# Design review of an antibody Fv against a DUF4926 domain-containing protein

A methionine on a strand, with two leucines nearby, marks a hydrophobic patch on the target, a DUF4926 domain-containing protein from Xanthomonadaceae. The site also includes three arginines, one in a helix and two in loops.

Target sequence: MSAIRELDVVRVISLEGMRCGLEERYARAPRIGDIAAVVMLLRAPKHADGYLCECVAEDGATCWLATFPRGSIEAVVATP

Starting Fv: VH: QVQLQQSGTELKKPGASVKISCKATGYNFRIAFIEWIKQRPGHGLEWIGEIFAGDGDTNYNENFKGKATFTANTSSNTVYMQLSSLTSEDSAVYYCARRLGEYPADYWGQGTLVTVSA VL: DIVMTQSQKFMSTSVGDRVSVTCKASQNIGGYYAWYQEKPGQSPKTLIYSDGYLKSGVPDRFTGSASGTDFTLTITNVQSEDLAEYFCQQNNSHPYTFGGGTKLEIK

Structure prediction before any mutation:
């Protein structure tokens, strides 16, 4: 598995371990298959890392903001 | 890169008001809170409150209700804090900071010095 | 309001040492805490988020930990650039509140 970094684009492949603390502010909950950008990398030496991701609709509106463990996301576009 | 650029130093007289700007770049402005923090020598850091840039919703520390007012302009990616009825107690450095989701602030502005003197 | 107490105002250490900055919450705040570093002439910088997460770019020698209402920032292999004031914060409940700060001096 390649490292995922801030600003990387990912696909949601599982909702296990997902945390969405501000659901009522956003248009919808995350769904498997959603494409999102990592907006904050939460590194943890004592437990699993977290990846705060933003999903944006084609019109620019934010679909959701949610935190995923590494195993629930996969990289979509490798950065050069 | 995420940056918060604040407006410059303000010298004011008691009874005046001041409006401090905080321009955000490098991220989607509408997904985050902008918090405001007051720092005075000997008093540490005080949370003034926050505004959610996406809908303009605000939360104020009770100690600053009536003193501080937040607004946001989404077309310029800028939030503002207005301080009214200034006294010497309002002399401080004021920071804006970005907060995403349930997490604490992750990026801070450079600070704005406000000095209130007769 | 939740009071965050940093009982040590000043601490002195040497390059290569291990140092711990402590902070006590007046009530249970769960994992909803942060540590900030303020170097002379600079604005605060986030080191540690809730549950001990490190902000991107923060060296692994910084560690946040909690036991009940006692919170600790540990710096191993202290470097000269760690000369700063360190603040804890709770973000469990409004108004969010900060500790009074601990100034770390490097010999």
């Amino acid at each position: 598995m390649s490292a995922i970094r801030e600003l990387d684009v990912v696909r949601v492949i599982s909702l296990e371990g997902m945390r969405c603390g501000l659901e009522e502010r956003y248009a919808r909950a995350p769904r498997i298959g959603d494409i999102a950008a990592v907006v904050m990398l939460l590194r943890a030496p004592k437990h699993a890392d977290g990846y705060l991701c933003e999903c944006v609709a084609e019109d620019g509106a934010t679909c959701w903001l949610a935190t995923f463990p590494r195993g629930s996301i996969e990289a979509v576009v490798a950065t050069p | 890169q995420v940056q918060l650029q604040q407006s410059g130093t303000e010298l004011k007289k008691p009874g005046a008001s001041v409006k401090i700007s905080c321009k955000a770049t490098g991220y989607n402005f509408r997904i985050a809170f902008i918090e405001w923090i007051k720092q005075r020598p000997g008093h540490g850091l005080e949370w003034i409150g926050e505004i959610f840039a996406g809908d303009g919703d605000t939360n104020y520390n009770e100690n600053f209700k009536g003193k501080a007012t937040f607004t946001a302009n989404t077309s310029s990616n800028t939030v503002y804090m207005q301080l009214s009825s200034l006294t010497s107690e309002d002399s401080a450095v004021y920071y804006c900071a970005r907060r995403l989701g349930e997490y604490p602030a992750d990026y801070w502005g450079q600070g704005t010095l406000v000095t209130v003197s007769a | 309001d939740i009071v965050m107490t940093q009982s040590q105002k000043f601490m002195s250490t040497s390059v290569g040492d291990r140092v711990s900055v402590t902070c006590k919450a007046s009530q249970n705040i769960g994992g909803y805490y942060a540590w900030y570093q303020e170097k002379p002439g600079q604005s605060p910088k986030t080191l540690i988020y809730s549950d001990g997460y490190l902000k991107s770019g923060v060296p692994d020698r910084f560690t946040g930990s909690a036991s009940g209402t006692d919170f600790t920032l540990t710096i191993t292999n202290v470097q000269s650039e760690d000369l700063a004031e360190y603040f804890c914060q709770q973000n469990n409940s409004h108004p969010y509140t900060f500790g009074g700060g601990t100034k770390l001096e490097i010999k």

All structures and binding effects described here are computed predictions, and none has been measured. Binder residues carry H: or L: for the heavy or light chain, while target residues have no prefix. Numbering is sequential along each chain and follows no antibody scheme. The starting Fv is the first running best.

1. Consider H:isoleucine 31 to leucine with L:aspartate 51 to tyrosine, a pair that tends to leave predicted binding alone. In CDR-H1, H:Ile31 rests against Glu54 and Thr62 and hydrogen-bonds to Tyr26 through its backbone, whereas the leucine lies against Tyr26 and Glu54 without that bond. In CDR-L2, the tyrosine loses a backbone hydrogen bond to His47. A new bond from L:Tyr49 to the Leu41 backbone may offset these losses. Neither mutation is kept.

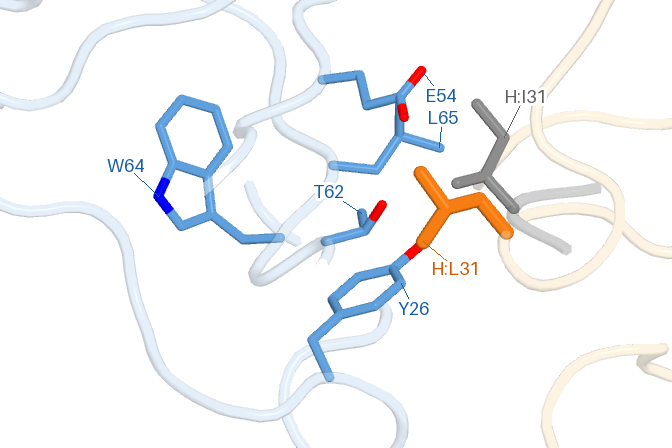
H:isoleucine 31 to leucine near Tyr26, Glu54 and Thr62, with the old side chain gray, the new one orange and target residues blue. Only one of the repeated predictions is pictured each time, with dashes for its possible hydrogen bonds; the description keeps to bonds found in a majority of the models.

2. As for H:isoleucine 31 to leucine with L:leucine 54 to arginine, the Fv is predicted to bind about as well as before. H:Leu31 now meets Glu54 and Leu65. In CDR-L2, the arginine keeps the main-chain hydrogen bond with Arg43 but gives up packing against Arg43 and Pro45, and the salt bridge from L:Asp60 to Arg43 disappears. The contacts do not explain why this costs so little. The running best is unchanged.

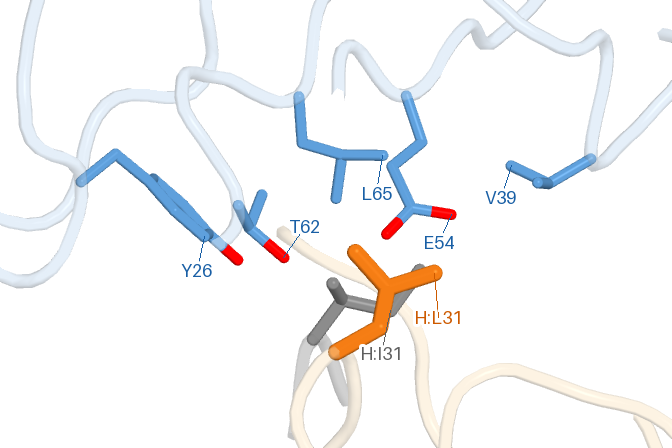
H:isoleucine 31 to leucine, shown with Val39, Glu54 and Leu65.

3. Changing H:isoleucine 31 to methionine and H:arginine 99 to lysine appears to have no effect on computed binding. The methionine keeps Thr62 and packs against Tyr26 and Trp64, but loses the Glu54 contact and the backbone hydrogen bond, perhaps an even trade. Neither residue at H:99, in CDR-H3, engages the target steadily. Both mutations are dropped.

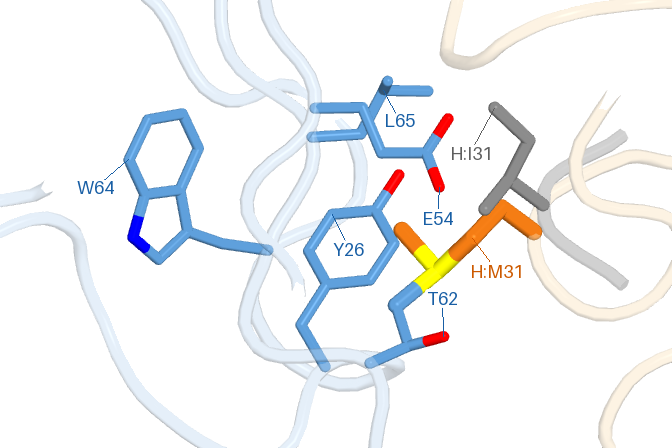
H:isoleucine 31 to methionine, shown with Tyr26, Thr62 and Trp64.

4. Under H:aspartate 55 to tyrosine and L:lysine 55 to tryptophan, predicted binding is worse. H:Asp55 in CDR-H2 forms a salt bridge with the helical Arg25, while the tyrosine lies against that arginine and hydrogen-bonds to its backbone. In CDR-L2, the lysine only grazes Arg43, and the tryptophan reaches Met40. The lost charge pair plausibly outweighs the added packing, though either mutation could be responsible. The mutant is set aside.

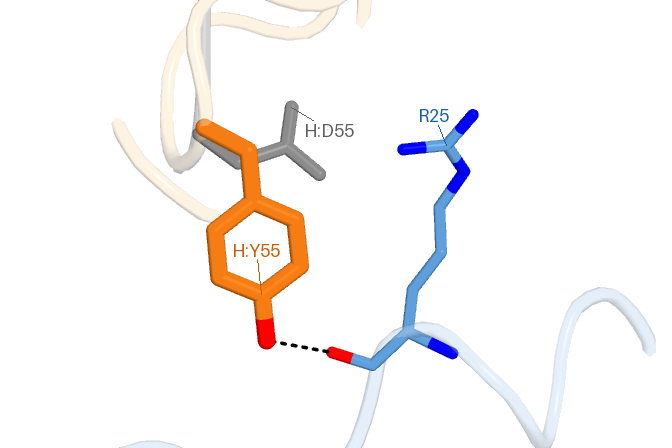
H:aspartate 55 to tyrosine beside Arg25.

5. The mutant with H:phenylalanine 52 to leucine and L:tyrosine 49 to phenylalanine, modelled with the target, is seemingly no different as a binder. The leucine in CDR-H2 still touches Arg25 but leaves Tyr26, which also loses its bond to H:Ile31. The framework phenylalanine covers Met40 and Leu42 as the tyrosine does, suggesting that the hydroxyl contributes little. The starting Fv remains the running best.

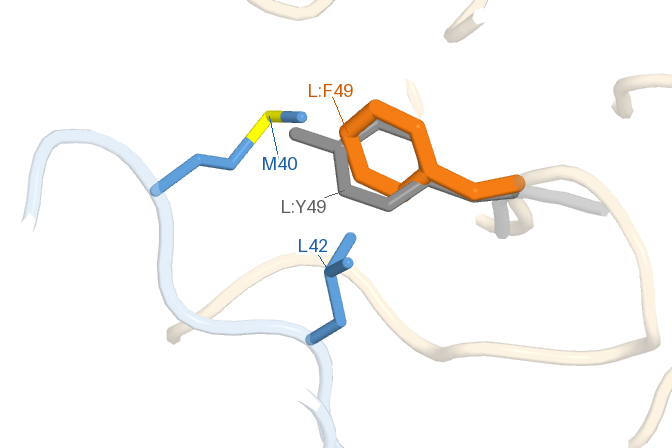
L:tyrosine 49 to phenylalanine beside Met40 and Leu42.

6. When H:isoleucine 31 to leucine is modelled with L:tyrosine 49 to leucine, the complex is stabilized. H:Leu31 gives up the Tyr26 hydrogen bond but adds the nonpolar Val39 and Leu65 to its contacts with Glu54 and Thr62. L:Leu49 only brushes Met40 and Leu42, where the tyrosine packs. Better hydrophobic fit at H:31 may help, but the same leucine brings no gain in mutants 1 and 2, so its partner probably matters in a way the contacts do not reveal. This mutant becomes the running best.

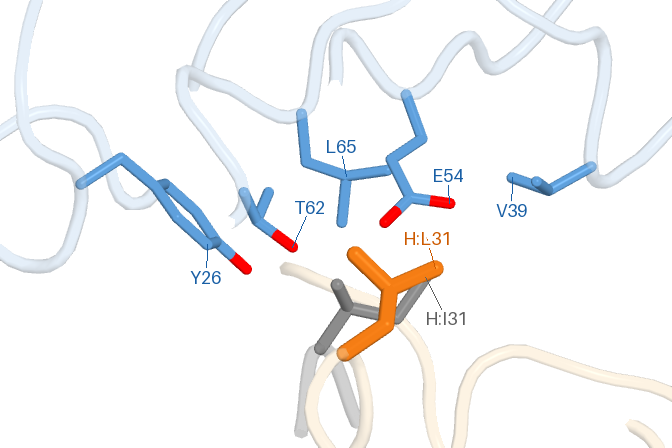
H:isoleucine 31 to leucine among Val39, Glu54, Thr62 and Leu65.

7. Consider H:arginine 98 to histidine with H:glutamate 102 to aspartate, two CDR-H3 mutations that together tend to improve predicted binding. The shorter acid keeps the Arg19 salt bridge and shifts its packing from Arg19 to Gly21. H:Arg98 skims Val39, while the histidine has no lasting contact. Elsewhere, H:Tyr103 gains packing against Arg19 and Met40 and H:Tyr27 meets Leu7, although H:Leu31 leaves Val39 and Leu65 and H:Asn28 loses its bond to Glu54. The benefit may come from this resettling of the loops. Both mutations are carried forward.

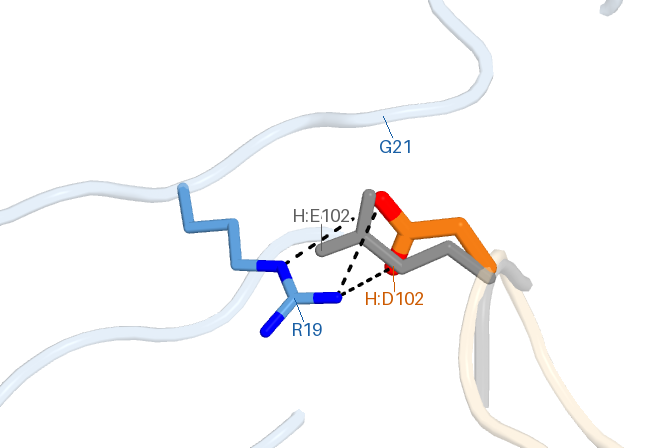
H:glutamate 102 to aspartate beside Arg19 and Gly21.

8. As for L:aspartate 51 to tyrosine with L:lysine 55 to glutamine, the Fv ends up binding better in the model. By this stage L:Asp51 has a salt bridge with Arg19. The tyrosine replaces it with packing and retains the backbone bond to His47, while H:Tyr103 gains a hydrogen bond to Arg19. The glutamine lightly touches Arg43, where the lysine has no steady contact. An aromatic neighbour may suit an arginine already paired with H:Asp102, and removing positive charge near Arg43 may also help. Both mutations join the running best.

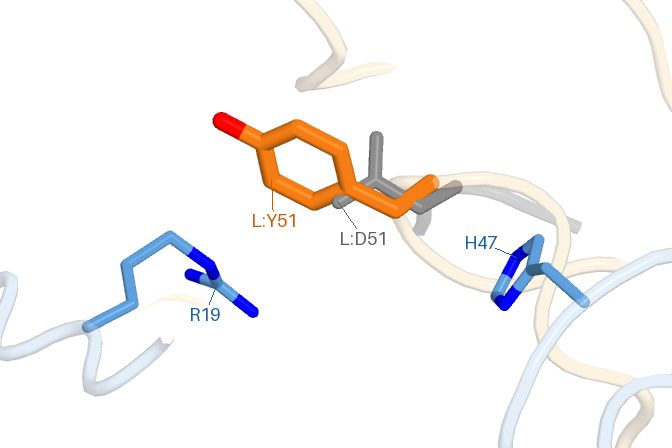
L:aspartate 51 to tyrosine beside Arg19 and His47.

9. Changing H:histidine 98 to arginine and H:alanine 105 to proline appears to impair computed binding. Neither original residue holds the target, and of the replacements only the arginine grazes Met40. Several shifts from mutant 7 reverse: H:Asn28 and H:Leu31 recover their contacts, while H:Tyr27 loses Leu7 and H:Tyr103 loses Met40. This suggests that H:98 influences how the loops sit, though proline could also constrain CDR-H3. Neither mutation is kept.

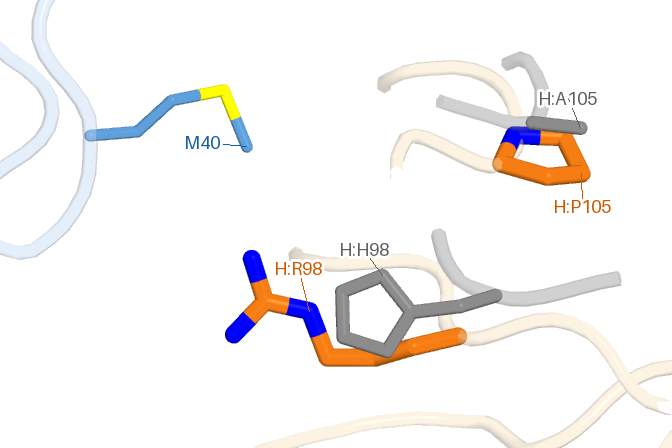
H:histidine 98 to arginine and H:alanine 105 to proline, shown with Met40.

10. Under H:tyrosine 27 to phenylalanine and L:tyrosine 53 to arginine, predicted binding is far worse. In the running best, H:Tyr27 of CDR-H1 touches Leu7, and L:Tyr53 of CDR-L2 nestles among Leu42, Ala44, His47, Asp49 and Gly50. The mutant cannot be placed reliably on the target, so its contacts are unknown. Replacing a well-packed ring with a flexible cation seems a likelier cause than removing a hydroxyl. The running best stands.

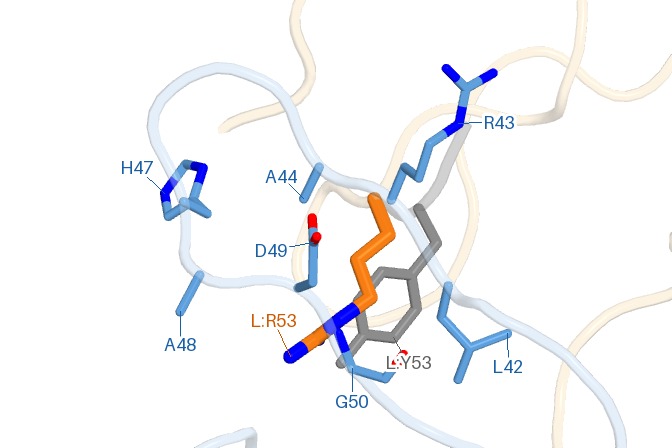
L:tyrosine 53 to arginine, shown with Leu42, Arg43, Ala44, His47 and Asp49.

11. The mutant with H:arginine 30 to lysine and L:leucine 49 to glutamine is seemingly a weaker binder when modelled. In CDR-H1, the lysine preserves the Glu54 salt bridge but hydrogen-bonds to the Gly60 backbone in place of Thr62. The glutamine loses the leucine's faint touch on Leu42, and H:Tyr103 stops packing against Arg19. Either the altered bonding or a polar group beside the hydrophobic patch could be at fault. Both mutations are dropped.

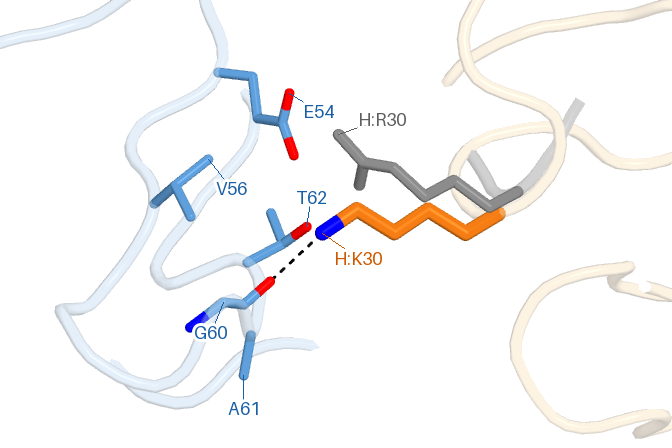
H:arginine 30 to lysine near Glu54, Gly60 and Thr62.

12. When H:leucine 31 to isoleucine is modelled with H:aspartate 106 to asparagine, the stability of the complex is essentially unaffected. The isoleucine keeps Glu54 and exchanges Thr62 for Val39. At H:106 in CDR-H3, acid and amide alike only skim Met40. Both positions seem to tolerate these conservative changes, and the running best stays as it is.

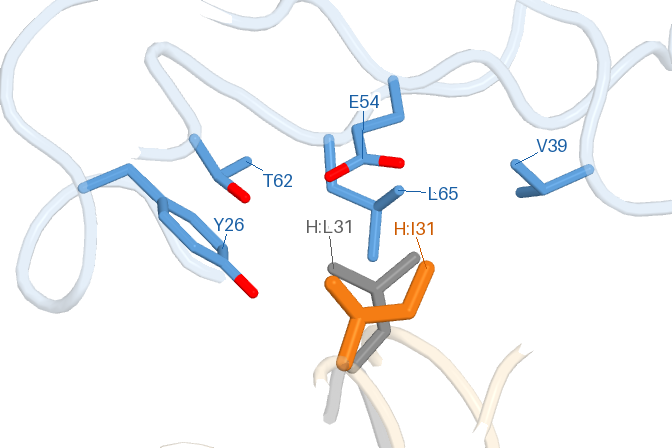
H:leucine 31 to isoleucine near Val39, Glu54 and Thr62.

13. Consider H:phenylalanine 33 to aspartate with L:tyrosine 53 to leucine, which tends to worsen predicted binding greatly. In CDR-H1, the aspartate swaps ring packing against Arg25 for a salt bridge, but H:Asp55 and H:Asp57 both lose theirs, perhaps because the acids crowd one another. L:Leu53 retains Leu42 and Ala44 but misses His47, Asp49 and Gly50. With both regions disturbed, the blame cannot be divided. The mutant is discarded.

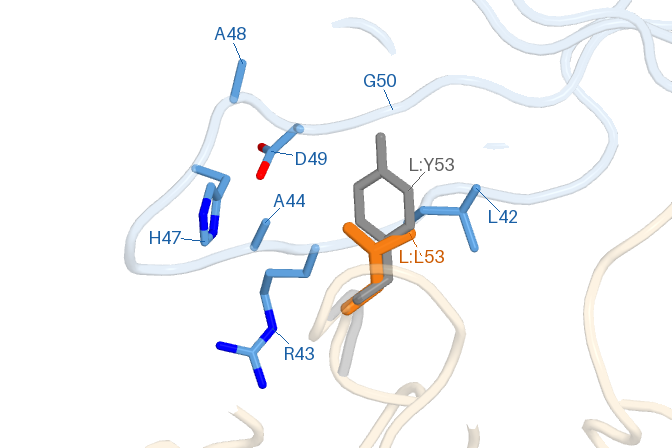
L:tyrosine 53 to leucine, shown with Leu42, Ala44, His47, Asp49 and Gly50.

14. As for H:leucine 31 to phenylalanine with H:phenylalanine 52 to tyrosine, the Fv is predicted to bind far worse. H:Phe31 keeps Glu54 and trades Thr62 for Leu65, while H:Tyr52 meets Arg25 as its predecessor does. H:Tyr27 loses Leu7 and H:Tyr103 loses Met40, as in mutant 9. Added bulk may displace the heavy-chain loops, though the contacts hardly explain so large a drop. Neither mutation is kept.

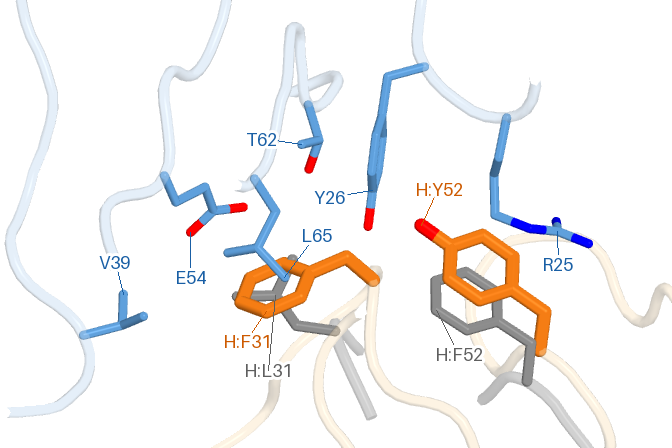
H:leucine 31 to phenylalanine and H:phenylalanine 52 to tyrosine, shown with Arg25, Glu54, Thr62 and Leu65.

15. Changing L:tyrosine 32 to tryptophan and L:leucine 54 to methionine appears to impair modelled binding. The methionine reproduces the leucine's contacts with Arg43 and Pro45. In CDR-L1, the tryptophan presses against Arg19, which the tyrosine scarcely reaches, and Arg19 loses its salt bridge to H:Asp102 along with its hydrogen bond and packing to H:Tyr103. The larger ring probably disrupts that network. The running best is retained.

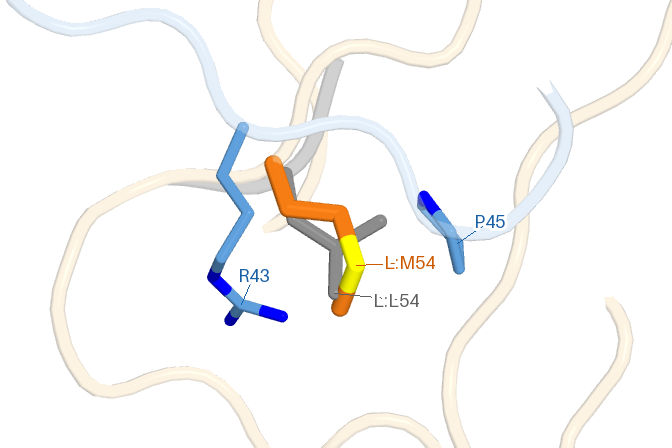
L:leucine 54 to methionine beside Arg43 and Pro45.

The best design overall is mutant 8, which is predicted to bind far better than the starting Fv and has a confidently modelled interface. Its new residues are H:Leu31, H:His98, H:Asp102, L:Leu49, L:Tyr51 and L:Gln55.

Final Fv: VH: QVQLQQSGTELKKPGASVKISCKATGYNFRLAFIEWIKQRPGHGLEWIGEIFAGDGDTNYNENFKGKATFTANTSSNTVYMQLSSLTSEDSAVYYCAHRLGDYPADYWGQGTLVTVSA VL: DIVMTQSQKFMSTSVGDRVSVTCKASQNIGGYYAWYQEKPGQSPKTLILSYGYLQSGVPDRFTGSASGTDFTLTITNVQSEDLAEYFCQQNNSHPYTFGGGTKLEIK

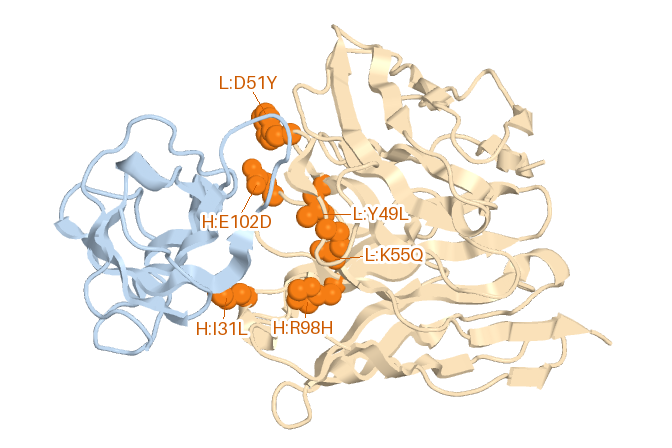
The final complex, with the target pale blue, the binder pale orange and side chains that differ from the start as orange spheres.

Because the mutations come in pairs, preferences at single positions are inferences. The predictions favor covering Met40, Leu42 and Leu52 with nonpolar and aromatic side chains, here H:Leu100 and H:Tyr103. They also favor a broad ring at L:53 against the loop from Ala44 to Asp49, and arginine at H:30 to link Glu54 and Thr62.

Each target arginine appears to suit acidic partners combined with packing. Arg19 takes H:Asp102 with H:Tyr103 and L:Tyr51, Arg25 takes H:Asp55 and H:Asp57 with H:Phe33 and H:Phe52, and Arg43 takes L:Asp60 with L:Leu54, although that last arrangement seems more forgiving. A medium-sized nonpolar residue fits H:31, and histidine seems preferable to arginine at H:98. The predictions argue against removing the H:55 acid, adding another acid at H:33, replacing the L:53 ring, putting glutamine at L:49, or introducing bulkier aromatics at H:31 and L:32.